# Fitting a minibinder to a methyltransferase

A lone tryptophan stands out in the binding site on this target, the 3-demethylubiquinone-9 3-methyltransferase of Alphaproteobacteria. Facing it is a 63-residue minibinder built around four strands.

Target sequence: MTIAFVPCLWYSAHVEEAARFYASVVPNSAITRISTLPVDTPSGPAGTVKLVEFTLAGTPVTGFAGGPHHDFNDAISLMLICDTQDEIDRMWNGLLAEGGKPVACGWLKDRFGVSWQITPKRLGDMIAKGGAGAAAATLAMMQMVKMDIATLEAAFAGAEK

Starting binder: GELRNVRFNPKPYEEDGRLVIILFLFYTDEDGDQVFTEETYRKDDDGNMVEIARSESVRKARR

Modelled complex:
């Protein structure tokens, strides 16, 4: 027997719709099981509270239709680390669909209220080099809503001697 | 050298109708010390993000 770690997300409703939405946008994502709670709970009568098990970029996640008792907030976010601008664009545009809201620095809220960060791996590499280039890339990031790798690289390169 | 084990997380929020971003940065420096910094940026009237605060905590490597 091995300890398993599974994030569990409390949706007010429409958890299967949320999981299908993520699976349509995020690679290596799919619903693996749908079930219901077999007893009455504060979230609803027996047989009405759905639990949806799914993978999200290969990571197992559980969502359930817990009712409007709790709201997602940005103390927790789901981070997608991307290698290419094409990946960033697809994740960004896909997760914002049908009522998502962009924030800043690669942050967005999806239409279910879940906070995401769509972040280039290259930015971590630039910051790790330190110096004037890292500082310039950081300042460029501060001006962004959707992350743009070319802009970060130009800022980094332009500040180095 | 390069900084090792670099992790960063920008956190945007609004304060008094202005965008504020806190950048959390963790890394191991060239002496092996673990460093944590907080850099706070606020959008000014011209639309530029300006650093308004910085703090640093250092966990020294055992000697």
């Amino acid at each position: 027997m091995t300890i398993a770690f599974v994030p569990c997300l409390w949706y007010s409703a429409h958890v299967e719709e949320a999981a299908r939405f993520y699976a349509s946008v995020v690679p290596n994502s799919a619903i693996t099981r749908i079930s219901t709670l077999p007893v009455d709970t504060p979230s609803g009568p027996a047989g009405t509270v759905k639990l949806v098990e799914f993978t999200l970029a290969g990571t197992p996640v559980t969502g359930f239709a817990g009712g409007p008792h709790h709201d997602f907030n940005d103390a927790i976010s789901l981070m997608l680390i991307c290698d290419t601008q094409d990946e960033i664009d697809r994740m960004w545009n896909g997760l914002l669909a049908e009522g998502g809201k962009p924030v800043a620095c690669g942050w967005l809220k999806d239409r279910f209220g879940v906070s995401w960060q769509i972040t280039p791996k290259r930015l971590g590499d630039m910051i790790a080099k330190g110096g004037a280039g890292a500082a310039a890339a950081t300042l460029a990031m501060m001006q962004m809503v959707k992350m743009d790798i070319a802009t970060l690289e130009a800022a980094f390169a332009g500040a180095e001697k | 050298g390069e900084l090792r084990n670099v992790r960063f997380n920008p956190k945007p929020y609004e304060e008094d109708g202005r965008l504020v971003i806190i950048l959390f940065l963790f890394y191991t420096d060239e002496d092996g010390d673990q460093v944590f910094t907080e850099e706070t940026y606020r959008k000014d009237d011209d639309g530029n993000m300006v650093e308004i605060a910085r703090s640093e905590s250092v966990r020294k490597a055992r000697r």

All structures and binding effects here are predictions, and experiments might show something different. Each step mutates the template, meaning the best binder so far.

## 1. N48->K

What does N48->K, in the binder's fourth strand, do?

Predicted affinity rises, and K48 enters the template. The asparagine only grazes target Q143, and the lysine has no lasting contact, so local interactions do not explain the gain. Elsewhere, binder F8 picks up packing against target M141.

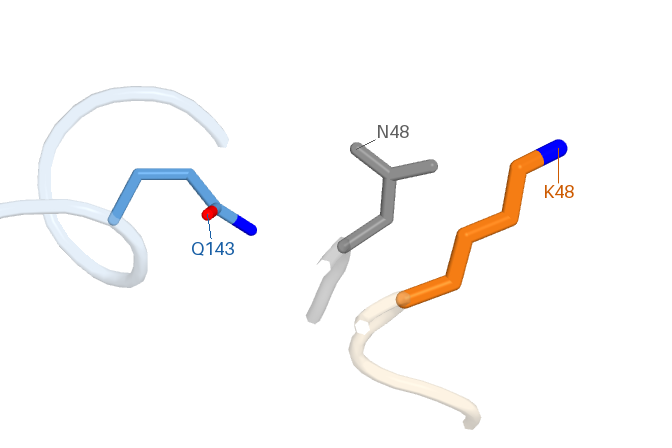
N48->K beside target Q143, with the old side chain gray, the new one orange and the target residue blue. These views use one predicted model apiece and draw its polar contacts as dashes; the description keeps to bonds found in a majority of the models.

## 2. L19->V

How does the binder fare with L19->V in its second strand?

Predicted affinity falls sharply, so L19 stays. Leucine rests against target A104, whereas the variant cannot be placed reliably on the target. Valine is shorter and may not reach so small a partner.

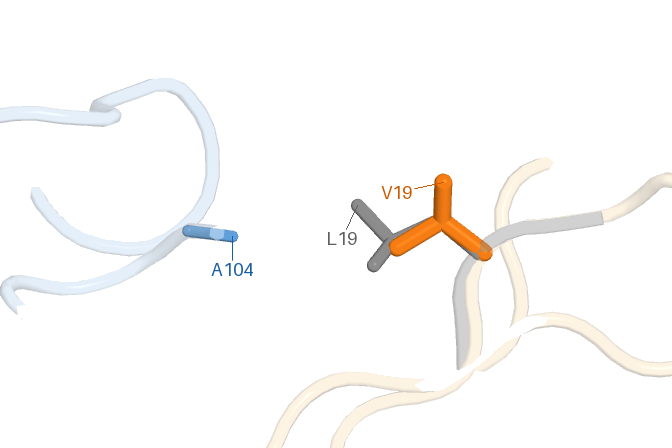
L19->V near target A104, with the variant overlaid on the template's pose.

## 3. L3->T

What follows from L3->T, in the binder's N-terminal loop?

Predicted affinity is far lower, and the mutation is dropped. Leucine lies against target A128, and their backbones share a hydrogen bond. With threonine, no dependable binding mode emerges. Its branch at the beta carbon, next to the backbone, may disfavor the loop shape that this bond needs.

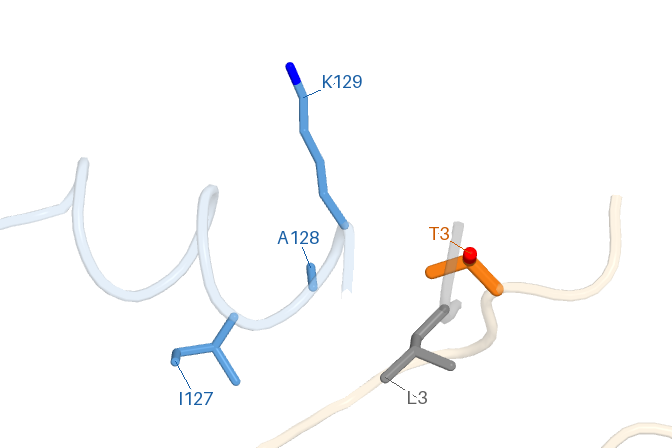
L3->T with target I127, A128 and K129.

## 4. M49->Y

What happens when M49->Y puts an aromatic ring on the fourth strand?

Predicted affinity decreases steeply, and the template keeps M49. Methionine nestles against target M142, while the tyrosine variant's placement is uncertain. A rigid ring may fit poorly where a flexible chain can adapt.

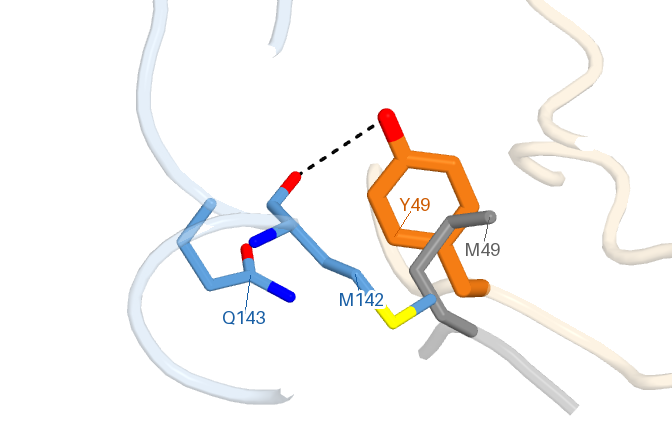
M49->Y with target M142 and Q143.

## 5. K11->R

Does exchanging one positive residue for another, K11->R in the first strand, matter?

Predicted affinity is about the same, so K11 remains. Both residues form a salt bridge with target D74, hydrogen-bond to its backbone and lie against target W107, which probably explains the tie. Small shifts elsewhere, including binder L23 replacing F8 against target M141, bring no net benefit.

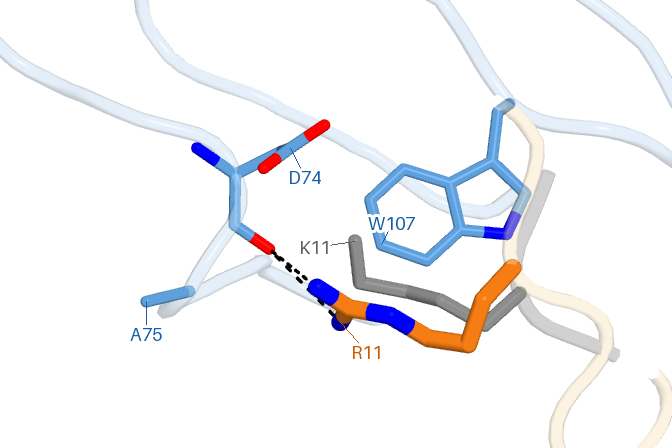
K11->R with target D74, A75 and W107.

## 6. L3->I

How does leucine's isomer behave in the loop, with L3->I?

Predicted affinity falls a long way, and L3 is retained. Isoleucine only brushes target A128, losing leucine's packing and backbone hydrogen bond, and binder F8 leaves target M141. Isoleucine is hydrophobic but beta-branched like threonine, which suggests that shape is the trouble in both.

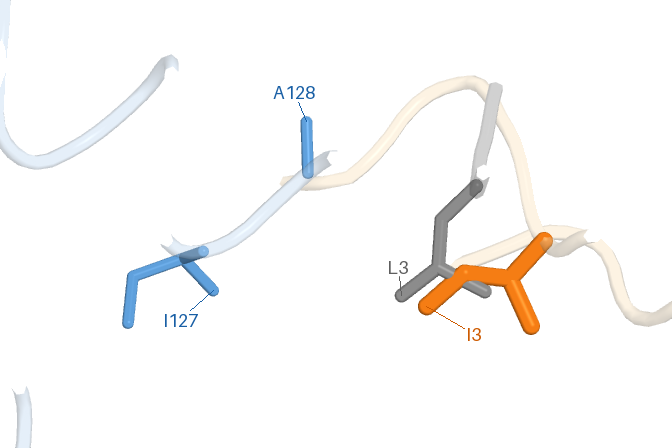
L3->I with target I127 and A128.

## 7. P10->A and P12->L

What comes of replacing both first-strand prolines, through P10->A and P12->L?

Predicted affinity is much lower, and the pair is discarded. Binder P10 touches target C105 and M141, and its backbone hydrogen-bonds to W107. Binder P12 sits against target V103, A104 and W107. The variant gives no trustworthy complex, and this step cannot divide the blame between the mutations.

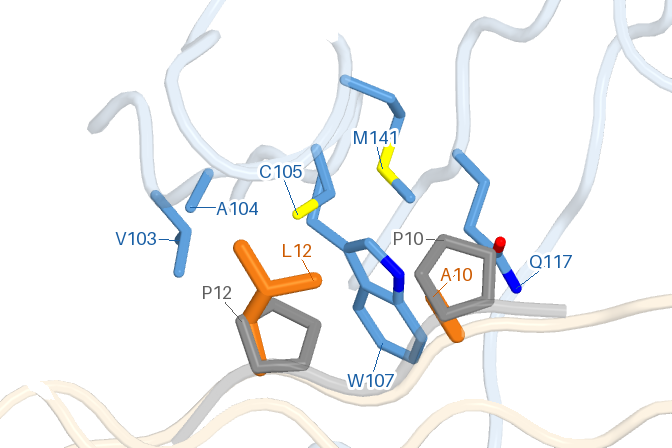
P10->A and P12->L overlaid on the template's pose, with target V103, A104, C105, W107 and M141.

## 8. F8->Y and I52->T

What is the effect of F8->Y in the first strand together with I52->T in the fourth?

Predicted affinity increases, and both join the template. Tyrosine keeps phenylalanine's packing against target L123 and I127, and trades M141 for G124. Position 52 has no persistent target contact before or after. Meanwhile, binder M49 gains packing and a backbone hydrogen bond with target Q143, and binder K11 loses its hydrogen bond to the backbone of target D74. Location makes Y8 the likelier contributor, but neither mutation is tested alone.

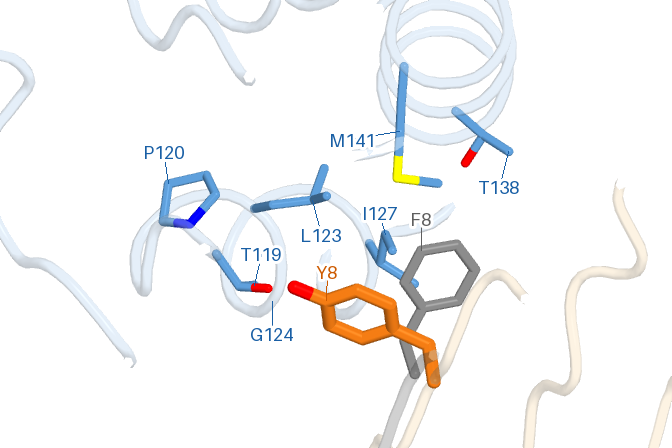
F8->Y with nearby target residues, including L123, G124, I127 and M141.

## 9. V6->A and I21->A

How does the binder respond to V6->A in the loop and I21->A in the second strand?

There is a large decrease in predicted affinity, and the template stands. Binder V6 covers target I127 and A128, while binder I21 meets target C105 and M142. With two alanines, the binder has no well-defined placement. Lost hydrophobic bulk at either position, or both, is a plausible cause.

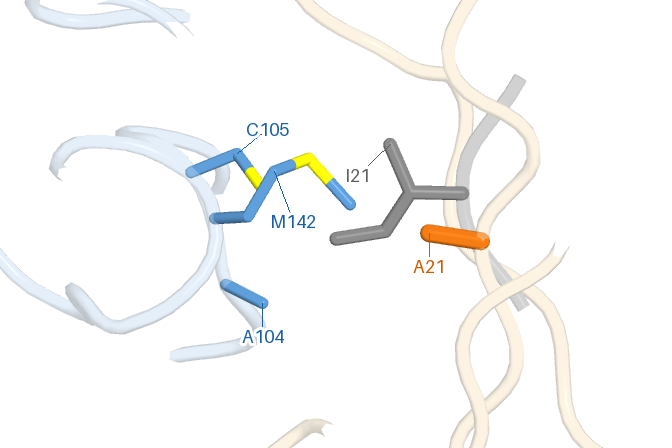
I21->A with target A104, C105 and M142.

## 10. P10->S

What does the first-strand mutation P10->S do?

Predicted affinity falls heavily, so serine is not adopted. Proline lies on target C105 and M141 with its backbone bonded to W107, but the serine variant's contacts cannot be assigned with confidence. A hydroxyl may be costly to bury between these largely nonpolar, sulfur-bearing side chains.

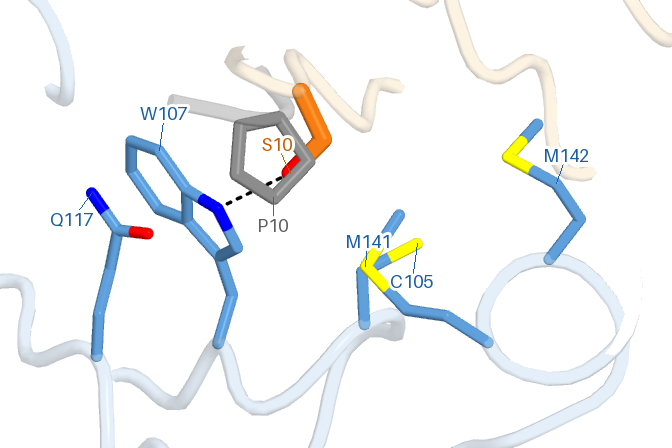
P10->S with target C105, W107, Q117, M141 and M142.

## 11. I21->V

What changes when I21->V trims a carbon from this second-strand side chain?

Predicted affinity holds roughly steady, and the template keeps I21. Valine reaches target C105 and M142 just as isoleucine does, so the extra carbon appears dispensable.

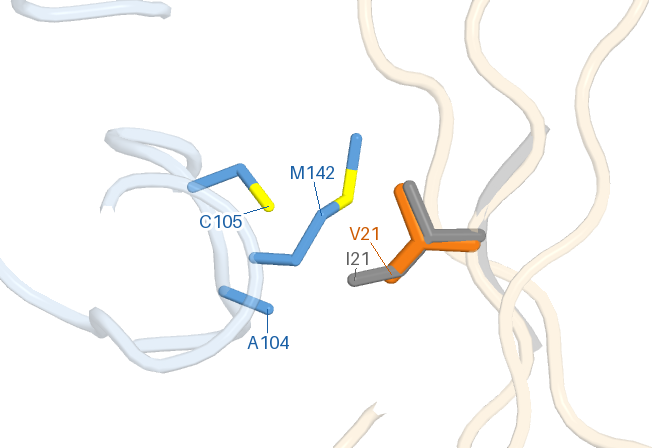
I21->V with target A104, C105 and M142.

## 12. P12->D and I21->L

Where do P12->D and I21->L, on the first and second strands, lead?

Predicted affinity is far lower, and neither is kept. In the template, P12 meets target V103, A104 and W107, and I21 meets target C105 and M142. The variant has no reliable bound arrangement. Aspartate's charge may be unwelcome on that nonpolar patch, although leucine's different shape could also be responsible.

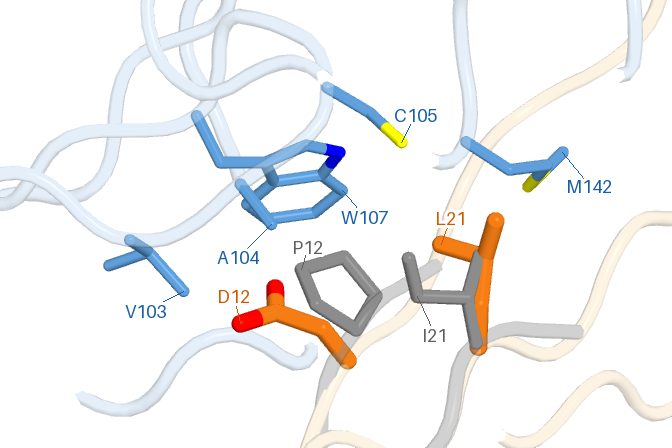
P12->D and I21->L overlaid on the template's pose, with target V103, A104, C105, W107 and M142.

## 13. L23->V

How does L23->V, further along the second strand, turn out?

Predicted affinity decreases greatly, leaving the template unchanged. Leucine leans on target M142, whereas it is unclear where the valine variant would sit. A shorter, beta-branched side chain may be unable to reproduce that fit.

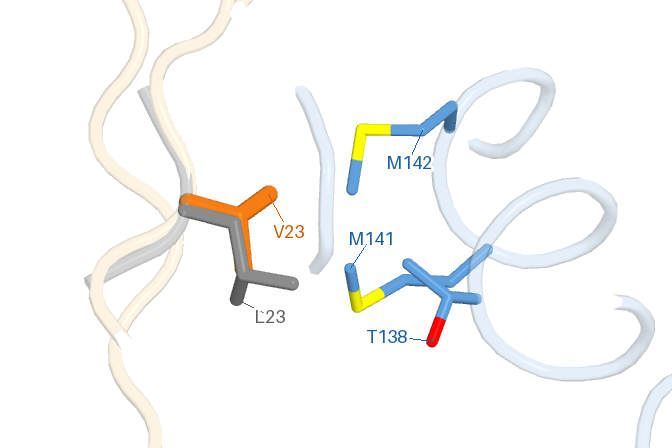
L23->V with target T138, M141 and M142.

## 14. L3->R and P10->A

What results from pairing L3->R in the loop with P10->A in the first strand?

Predicted affinity is higher, and both are carried forward. Arginine preserves leucine's packing and backbone hydrogen bond with target A128, adds a hydrogen bond to the backbone of I127, and reaches G130. Alanine keeps proline's contacts with target C105, M141 and W107.

The new contacts point to R3, though the pairing leaves the credit unresolved. Since A10 is tolerated here, P12->L becomes the likelier cause of the loss in step 7.

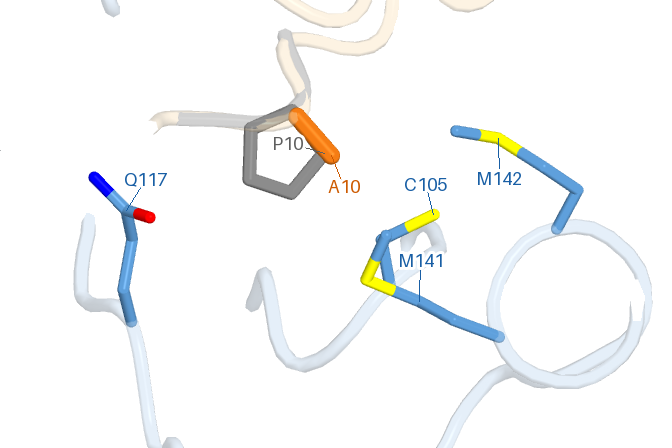
P10->A with target C105, Q117, M141 and M142.

## 15. K48->H

Does K48->H, in the fourth strand, make a difference?

Predicted affinity is essentially unchanged, and K48 stays. Lysine and histidine both merely skim target Q143, so there seems to be little interaction to gain or lose.

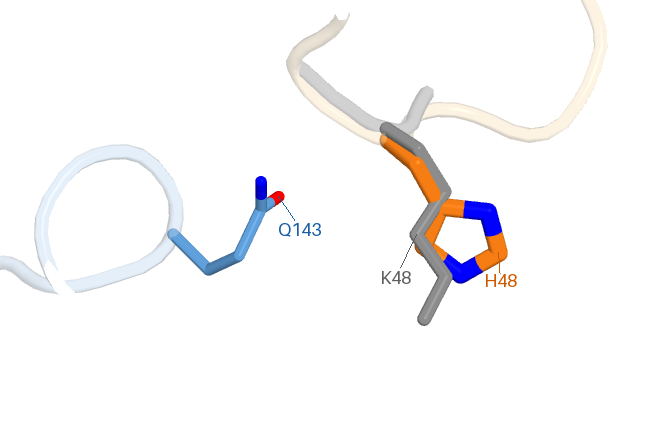
K48->H beside target Q143.

## 16. L23->I

What happens when L23->I moves the branch point of this second-strand side chain?

Predicted affinity falls steeply, and isoleucine is set aside. It keeps leucine's contact with target M142 and adds T138, while binder P12 gains packing with target A104. However, binder M49 loses its packing against target M142 and its backbone hydrogen bond to Q143. As with valine, beta branching may suit this position poorly, here perhaps by shifting how the sheet sits.

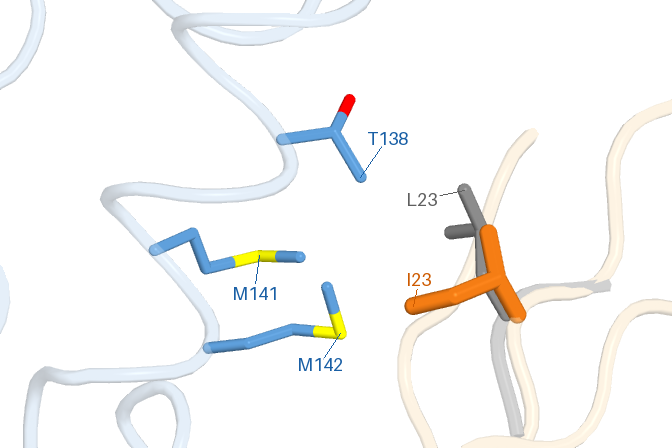
L23->I with target T138, M141 and M142.

## 17. K48->L

What does removing a fourth-strand charge with K48->L do?

Predicted affinity hardly moves, so the template retains lysine. Leucine, like lysine, makes only glancing contact with target Q143, and the charge appears unnecessary.

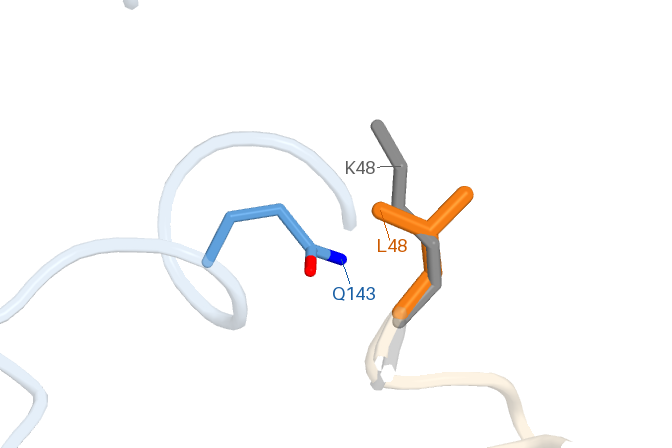
K48->L beside target Q143.

## 18. L23->F

How does the second strand take to an aromatic ring, with L23->F?

Predicted affinity rises, and F23 enters the template. Where leucine meets only target M142, phenylalanine spans I127, T138, M141 and M142. Binder Y8 also gains a hydrogen bond to the backbone of target G124, and binder P12 gains packing with target A104. The ring probably fills the space among these helical residues while avoiding a beta branch.

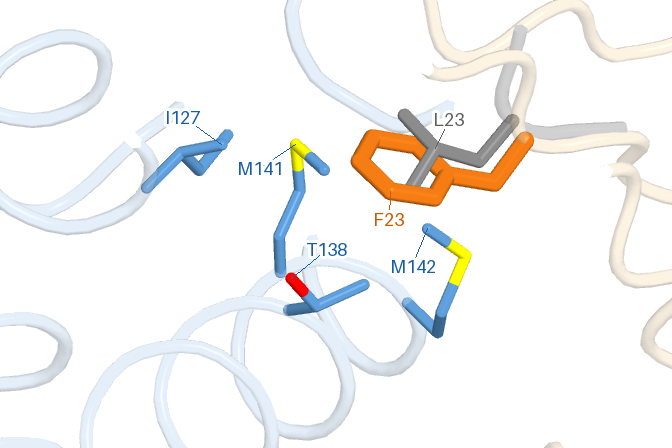
L23->F with target I127, T138, M141 and M142.

## What this target wants

The best design comes from step 18 and carries L3->R, F8->Y, P10->A, L23->F, N48->K and I52->T. Its predicted affinity is far higher than the starting binder's, and its interface is modelled with confidence.

Final binder: GERRNVRYNAKPYEEDGRLVIIFFLFYTDEDGDQVFTEETYRKDDDGKMVETARSESVRKARR

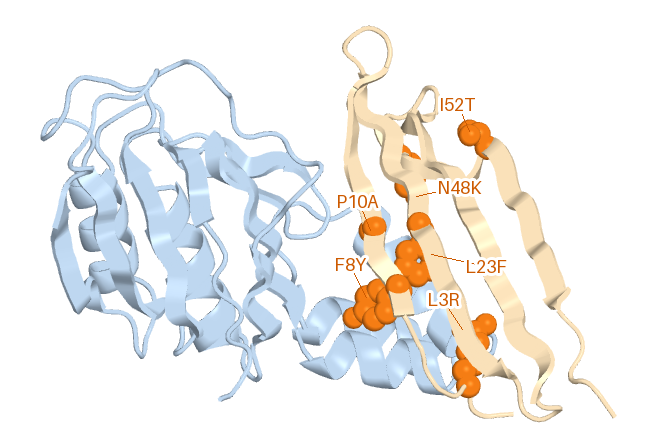
The whole final complex, with the target pale blue, the binder pale orange and side chains that differ from the start as orange spheres.

The predictions favor a hydrophobic center over target C105, I127, M141 and M142. On the binder, that means phenylalanine at 23, isoleucine or valine at 21, flexible methionine at 49, and compact alanine or proline at 10. Binder P12 and L19 extend the cover to target A104, and an aromatic ring at 8 lies along the target helix bearing L123.

Around this center, the favored design makes polar links: binder R3 and Y8 to that helix's backbone, the backbone of binder A10 to target W107, and a positive residue at 11 to target D74. Binder N9 and Y41 also make contact, but are never varied. Peripheral position 48 accepts lysine, histidine or leucine about equally.

The predictions disfavor beta-branched residues at binder positions 3 and 23, valine at 19, serine at 10 and tyrosine at 49. Replacing P12, or cutting V6 and I21 back to alanine, also looks risky, although that evidence comes only from paired mutations.